# Fitting a helical minibinder to a putative tail fiber assembly protein

The site on this putative tail fiber assembly protein poses a mixed chemical problem. Its strands carry aromatic and aliphatic side chains, with acidic residues and exposed backbone groups close by. A binder must cover the nonpolar surface without burying polar groups that have no partner.

Target sequence: MTFECKNLVYSSQDGTLIDLEVNHPDFGWVPFTASPDDSEEHGRAIYAAAVAGEFGPVAPYDGPSSEEIAAQTARAQRDQLLVELDGYVSNPLRWASLAQEQQGEVAAYRQALLDVPQQAGFPLGIDWPAKPAFLV

Starting binder, 66 residues: MSEEEYEKKLEKIKKLIKAYFEKVGDDSEAKKKLMKRLEKYFENGIIDERMLRELVKYMIYLAERR

Structure prediction before any mutation:
Amino acid sequence: MTFECKNLVYSSQDGTLIDLEVNHPDFGWVPFTASPDDSEEHGRAIYAAAVAGEFGPVAPYDGPSSEEIAAQTARAQRDQLLVELDGYVSNPLRWASLAQEQQGEVAAYRQALLDVPQQAGFPLGIDWPAKPAFLV
Amino acid sequence: MSEEEYEKKLEKIKKLIKAYFEKVGDDSEAKKKLMKRLEKYFENGIIDERMLRELVKYMIYLAERR
């Protein structure tokens, strides 16, 4: 496959992804992400040609570092756990069914989730708080 | 959107694209119209750029495999 490509930029810090536009006979200019591990020969060939300079320079990666990505992922995971927890405790019948000690465990779990980004190991070594076993 | 929900949405759209390509065969104009529709979905926020790029990759795969 010998498609024309333009507007190439590395889209991963390790250089394994290149975002570009490819000119396809059926589709015209369309966005495409080339990888050396693409399942298709044409995708692998586009990546090889791109790194060889056949389509001009590939702009350097200008996105978040791997540590920044890990932080974003961890915050998203923490936020999802908070949403699940808050959905459970916002139901007054469920909340009322908990003993005072269980309500305290929920509060401690919620606070530990909020504090995840303040852990010394964040974002690469996170000690995720354990969800109380009585929560479903 | 969870990663599981994202993958399910992606696979559902891929199935629709495959069925469309089987129906229209080698009709280049029909394939171009589908690409335009995908671009509109992206512009309207129905799919994000990550999903658009995955769907474009799949459409190119289908067009080249016939």

The binder's third helix makes most of the contacts, with additions from helices 1 and 2. Each step makes substitutions in the best design so far and is judged against it. All structures and effects on binding are computed, not measured. Residues belong to the binder unless assigned to the target.

## Step 1: R to S at position 53, E to W at position 64

This pair is predicted to be deleterious, and no reliable bound arrangement emerges. Previously, R53 in helix 3 forms a salt bridge with target D19 and hydrogen bonds to the backbone of target L20 and F32, while E64 hydrogen bonds to target H24. Serine is probably too short to replace arginine, and tryptophan lacks glutamate's acceptor oxygens.

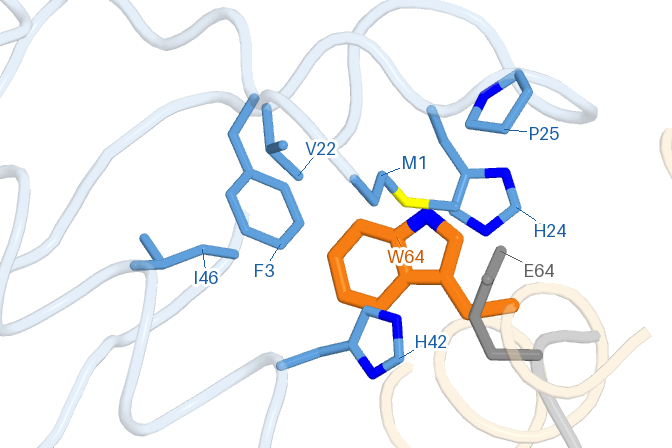
E to W at position 64 near target M1, F3 and H24, with the old side chain gray, the new one orange and target residues blue. Here and below, any dashes link polar atoms that lie close in one sampled model; the description keeps to bonds found in a majority of the models.

## Step 2: S to V at position 28, K to R at position 31, R to N at position 65

Predicted affinity is higher, and all three substitutions are kept. In helix 2, V28 trades a hydrogen bond to target D26 for packing, while R31 forms a salt bridge with that aspartate, which lysine only grazed. In helix 3, N65 hydrogen bonds to target E40, where arginine had no lasting contact. Engaging these acidic loop residues plausibly explains the gain.

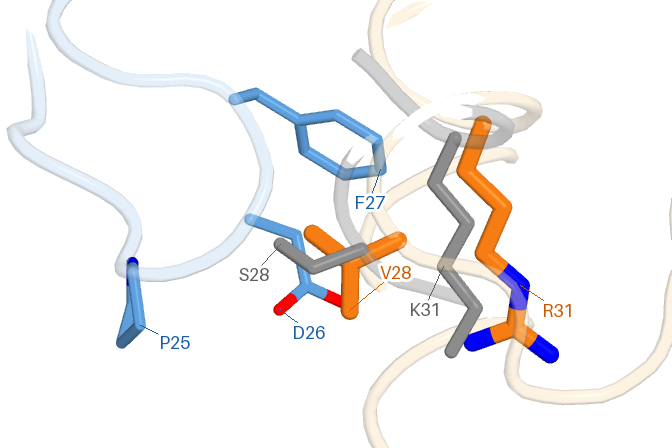
K to R at position 31 and S to V at position 28, beside target D26 and F27.

## Step 3: K to A at position 18, M to Q at position 35

The variant has lower predicted affinity and is discarded. Position 18 in helix 1 stays out of the interface, and Q35 in helix 2 rests against target F27 and V30 as methionine did. These contacts do not explain the decline.

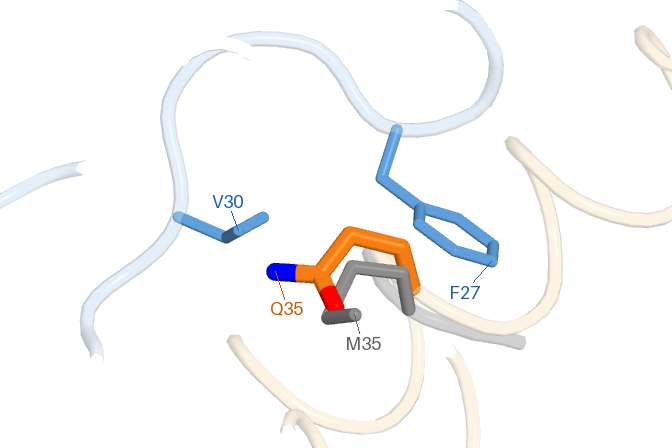
M to Q at position 35, beside target F27 and V30.

## Step 4: I to Y at position 13, V to T at position 56, A to V at position 63

Together these are predicted to be strongly deleterious. Position 13 in helix 1 makes no lasting contact. In helix 3, T56 keeps target V30 but loses target P31, while V63 reaches target H24 as well as F27. N65 loses its hydrogen bond. Threonine's hydroxyl may suit its nonpolar surroundings poorly, though its effect is not isolated.

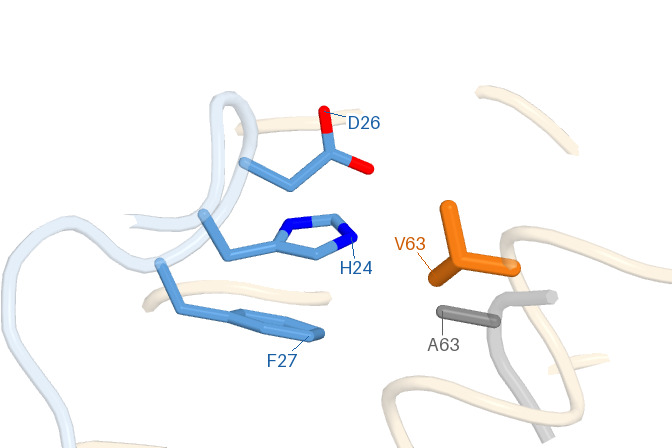
A to V at position 63, near target H24, D26 and F27.

## Step 5: M to Q at position 35, V to T at position 56, A to V at position 63

Predicted affinity is lower. Q35 retains methionine's partners, T56 and V63 behave as in step 4, and N65 again lets go of target E40. The smaller penalty hints that Y13 contributed to the previous loss, although Q35 also differs between the two variants.

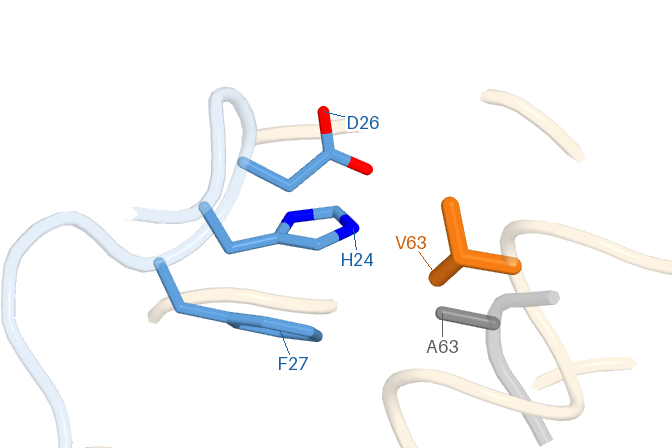
A to V at position 63, with target H24, D26 and F27.

## Step 6: M to L at position 35, I to K at position 60, Y to T at position 61

This combination is predicted to be strongly deleterious, and the binder cannot be placed reliably. I60 ordinarily sits among target H24, F27, F32 and H42, with Y61 against target E40 and M35 against target F27 and V30. Burying a charged lysine among those rings is a likely cost.

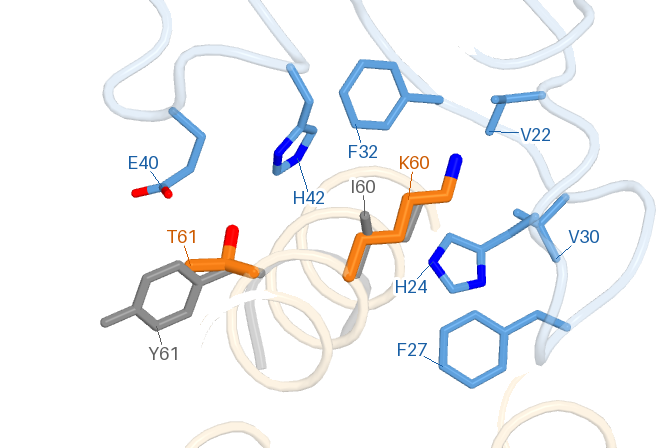
I to K at position 60 and Y to T at position 61, overlaid on the earlier complex near target F27, F32 and E40.

## Step 7: A to E at position 30, M to Q at position 35

Predicted affinity is much lower. Position 30 in helix 2 has no persistent partner before or after, and Q35 still meets target F27 and V30. Elsewhere, K57 loses its hydrogen bond to the backbone of target T33, and E64 leaves target H42. Extra negative charge may be unwelcome near this acidic site, but no direct contact shows this.

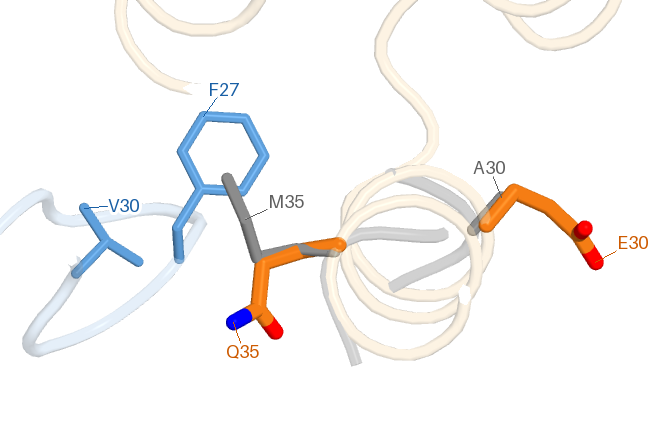
M to Q at position 35 and A to E at position 30, with target F27 and V30.

## Step 8: R to E at position 53, M to L at position 59, R to H at position 66

The predicted effect is strongly deleterious, with no dependable model of the complex. Beforehand, M59 in helix 3 touches target F27, and the terminal R66 has no stable partner. Reversing the charge at position 53 probably turns attraction to target D19 into repulsion, and it removes arginine's hydrogen bond donors.

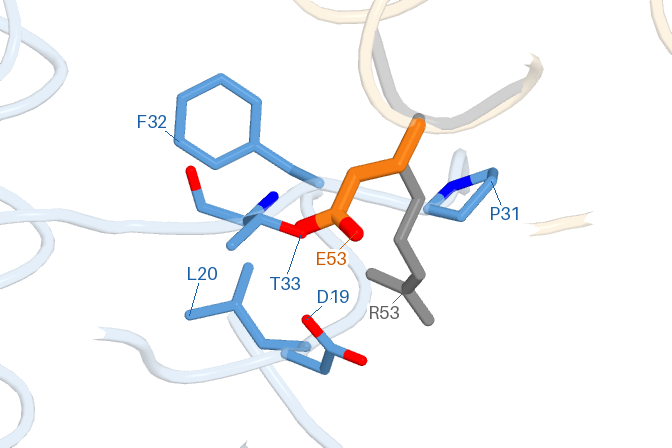
R to E at position 53, overlaid on the earlier complex near target D19, L20 and F32.

## Step 9: E to K at position 39, V to A at position 56, E to K at position 64

These substitutions lower predicted affinity. K39 in helix 2 gains a hydrogen bond to the backbone of target W29, and K64 exchanges the bond to target H24 for a salt bridge with target E40. However, the small A56 only skims target V30 and P31, R31 loses its salt bridge, and N65 loses its hydrogen bond. The new polar contacts apparently fail to repay these losses.

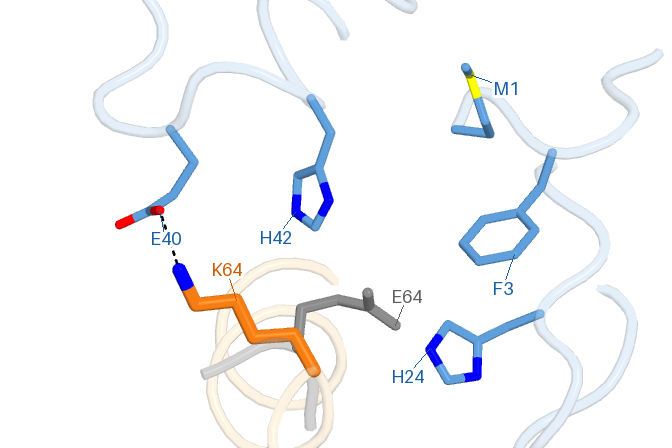
E to K at position 64, near target H24, E40 and H42.

## Step 10: M to Q at position 35, E to D at position 49, Y to K at position 58

The set is predicted to be beneficial and gives the new best design so far. Q35 now hydrogen bonds to the backbone of target F27 while still packing against that residue. In helix 3, D49 remains near the like charge of target D19, and position 58 stays outside the interface. R31, K32 and K57 gain packing, while V56, I60 and A63 lose some.

Glutamine lacked this backbone bond in steps 3, 5 and 7, so its value seems to depend on context. The added positive charge of K58 may also help.

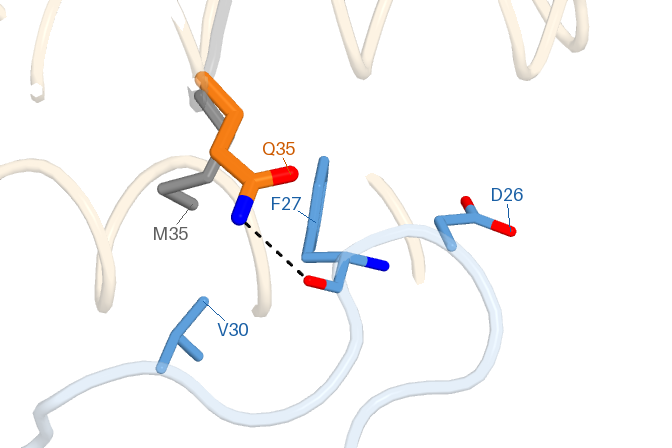
M to Q at position 35, near target D26, F27 and V30.

## Step 11: Q to L at position 35, K to Q at position 57, Y to K at position 61

Predicted affinity is much lower. Leucine's side chain cannot hydrogen bond to target F27. Q57 reduces a salt bridge with target D38 to a hydrogen bond and releases the backbone of target T33. Y61 by now spans target F32, D38, E40, H42 and G43, making two hydrogen bonds, whereas K61 engages only target E40. One new salt bridge seems a poor exchange for so much.

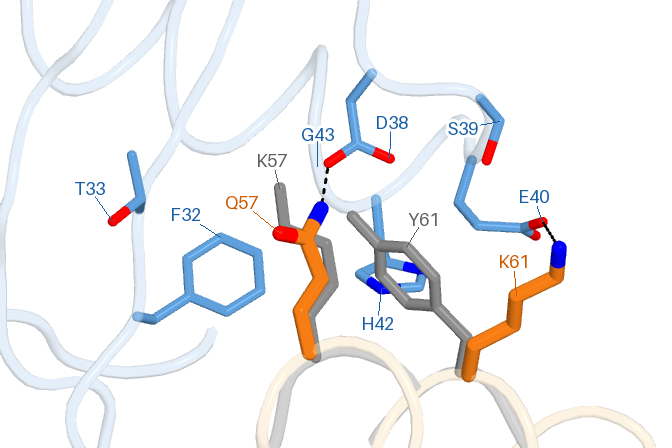
Y to K at position 61 and K to Q at position 57, near target F32, D38 and E40.

## Step 12: R to E at position 53, V to P at position 56, M to N at position 59

This trio is predicted to be strongly deleterious, leaving the binding geometry uncertain. Besides the charge reversal facing target D19, proline may distort helix 3 where valine met target V30, and asparagine offers target F27 less nonpolar surface than methionine.

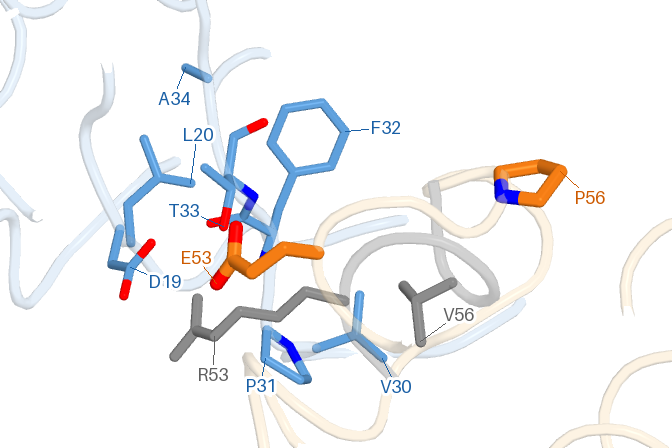
R to E at position 53 and V to P at position 56, overlaid on the earlier complex near target D19, V30 and P31.

## Step 13: F to R at position 21, E to W at position 64

Much lower predicted affinity results, without a trustworthy complex. Arginine puts a charge where F21 in helix 1 rested against target F27. Tryptophan may crowd the space that E64 occupied among target M1, H24 and H42. Either substitution could be responsible.

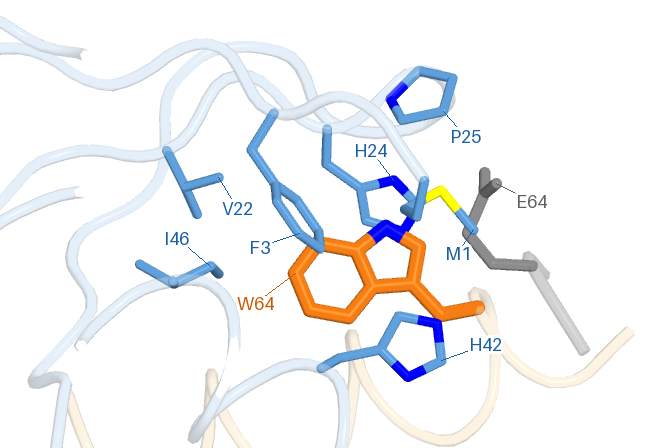
E to W at position 64, near target M1, H24 and H42.

## Step 14: R to H at position 53, K to D at position 57, I to Y at position 60

The substitutions are predicted to be strongly deleterious. The binder sits differently, and none of the new residues holds a target contact. Removing the salt bridges to target D19 and D38, while enlarging the side chain facing target F27 and F32, probably spoils this whole face of helix 3.

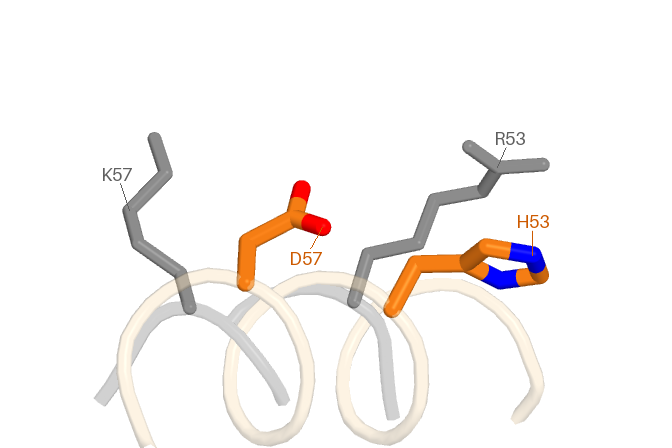
R to H at position 53 and K to D at position 57, with the old binder overlaid on the new arrangement and no target residue near enough to draw.

## Step 15: Y to F at position 6, A to V at position 63

Predicted affinity is higher, and both substitutions are carried forward. Position 6 in helix 1 has no lasting target contact. A63 only brushed target H24 and D26, whereas the larger valine packs against target H24 and F27, plausibly filling spare room. R53 adds packing with target F32, and N65 a hydrogen bond to target H42. The losses in steps 4 and 5 may therefore reflect the substitutions that accompanied V63.

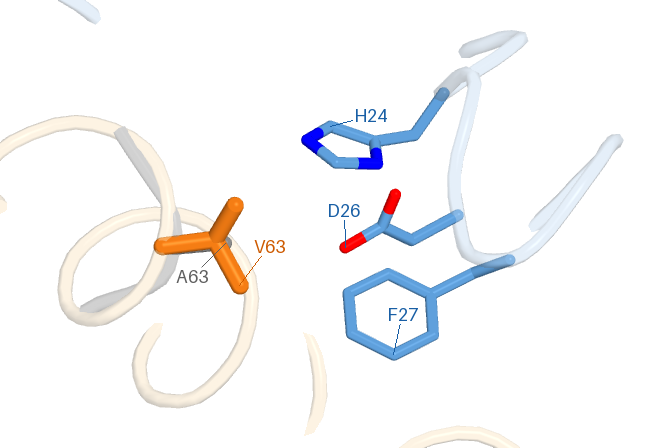
A to V at position 63, beside target H24, D26 and F27.

## Step 16: R to M at position 53, Y to L at position 61

This pair is predicted to be strongly deleterious, and no convincing placement remains. Both replacements offer nonpolar bulk, but methionine cannot form a salt bridge with target D19, and leucine cannot reproduce tyrosine's hydrogen bonds to target D38 and the backbone of target G43. Bulk alone appears insufficient.

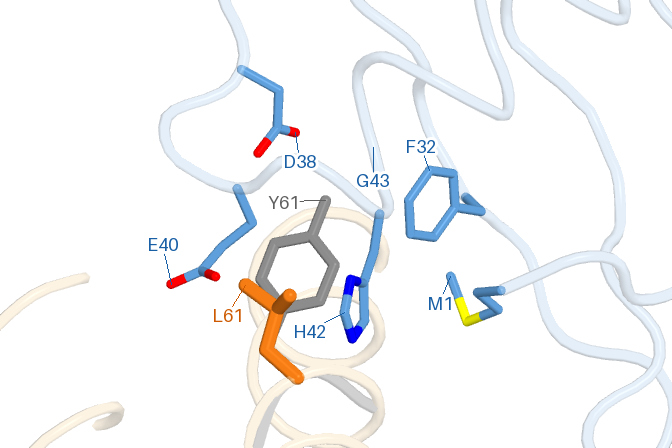
Y to L at position 61, overlaid on the earlier complex near target F32, D38 and G43.

## Step 17: E to P at position 3, Q to L at position 35, K to F at position 58

The variant has much lower predicted affinity. Position 3 in helix 1 and position 58 remain without stable partners. L35 touches target F27 and V30 but forfeits the backbone hydrogen bond, and Y61 loses its contacts with target F32 and D38. Both losses may matter, though the contacts do not reveal why Y61 is affected.

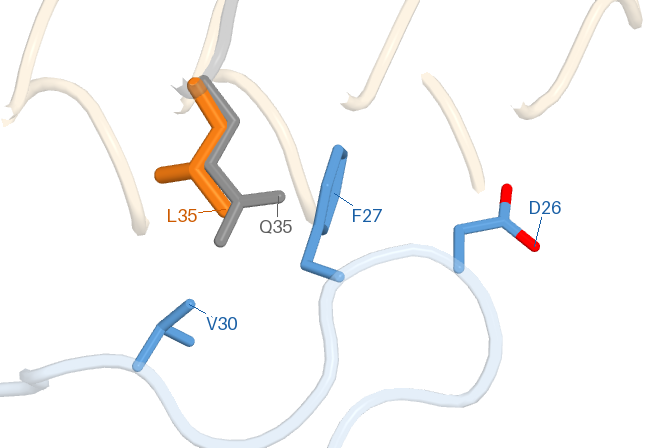
Q to L at position 35, beside target F27 and V30.

## Step 18: K to L at position 32, Q to L at position 35, D to S at position 49

The combined effect is predicted to be strongly deleterious, with no reliable bound structure. Helix 2 loses a positive charge beside target D26 and its hydrogen bond donor to target F27. Any relief from removing the negative charge near target D19 appears too small to compensate.

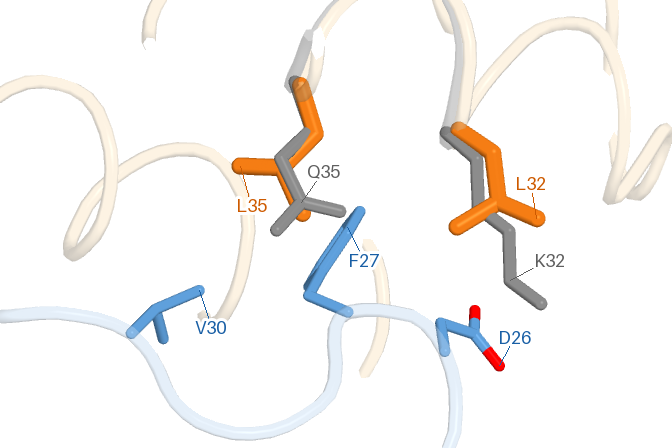
Q to L at position 35 and K to L at position 32, overlaid on the earlier complex near target D26 and F27.

## The resulting design

The best design overall comes from step 15: MSEEEFEKKLEKIKKLIKAYFEKVGDDVEARKKLQKRLEKYFENGIIDDRMLRELVKKMIYLVENR

It combines the substitutions of steps 2, 10 and 15, giving F6, V28, R31, Q35, D49, K58, V63 and N65. Its predicted affinity is much higher than that of the starting binder, and its interface is modelled with confidence.

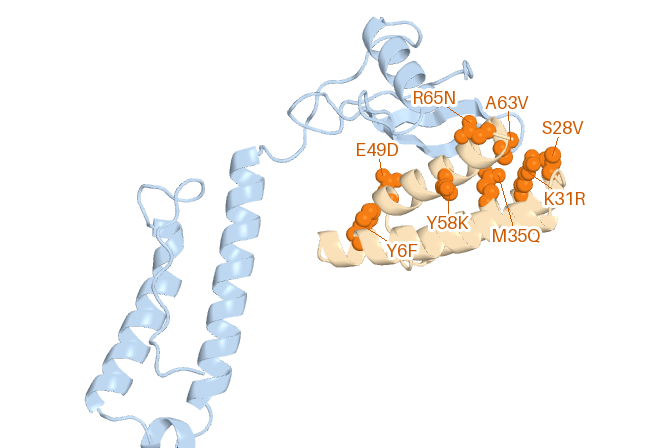
The final complex, with the target pale blue, the binder pale orange and side chains that differ from the start as orange spheres.

## What this target wants from a binder

The predictions favor a nonpolar center bordered by specific polar contacts, although individual roles are inferred because substitutions always came in groups. F21, M59, I60 and V63 surround target F27, while L52 and V56 cover target P31 and V30.

Around that center, the favored residues are arginine at position 53 and lysine at position 57, which pair with target D19 and D38 respectively and also bond to the target's backbone. Tyrosine at position 61 supplies both broad packing and hydrogen bonds. R31 pairs with target D26, Q35 bonds to the backbone of target F27, E64 to target H24, and N65 to target E40 and H42.

The predictions disfavor variants that replace R53, K57 or Y61, introduce charge at position 21 or 60, or carry leucine at position 35 or tryptophan at position 64. At position 56, they favor keeping valine over a smaller, more polar or helix-breaking residue.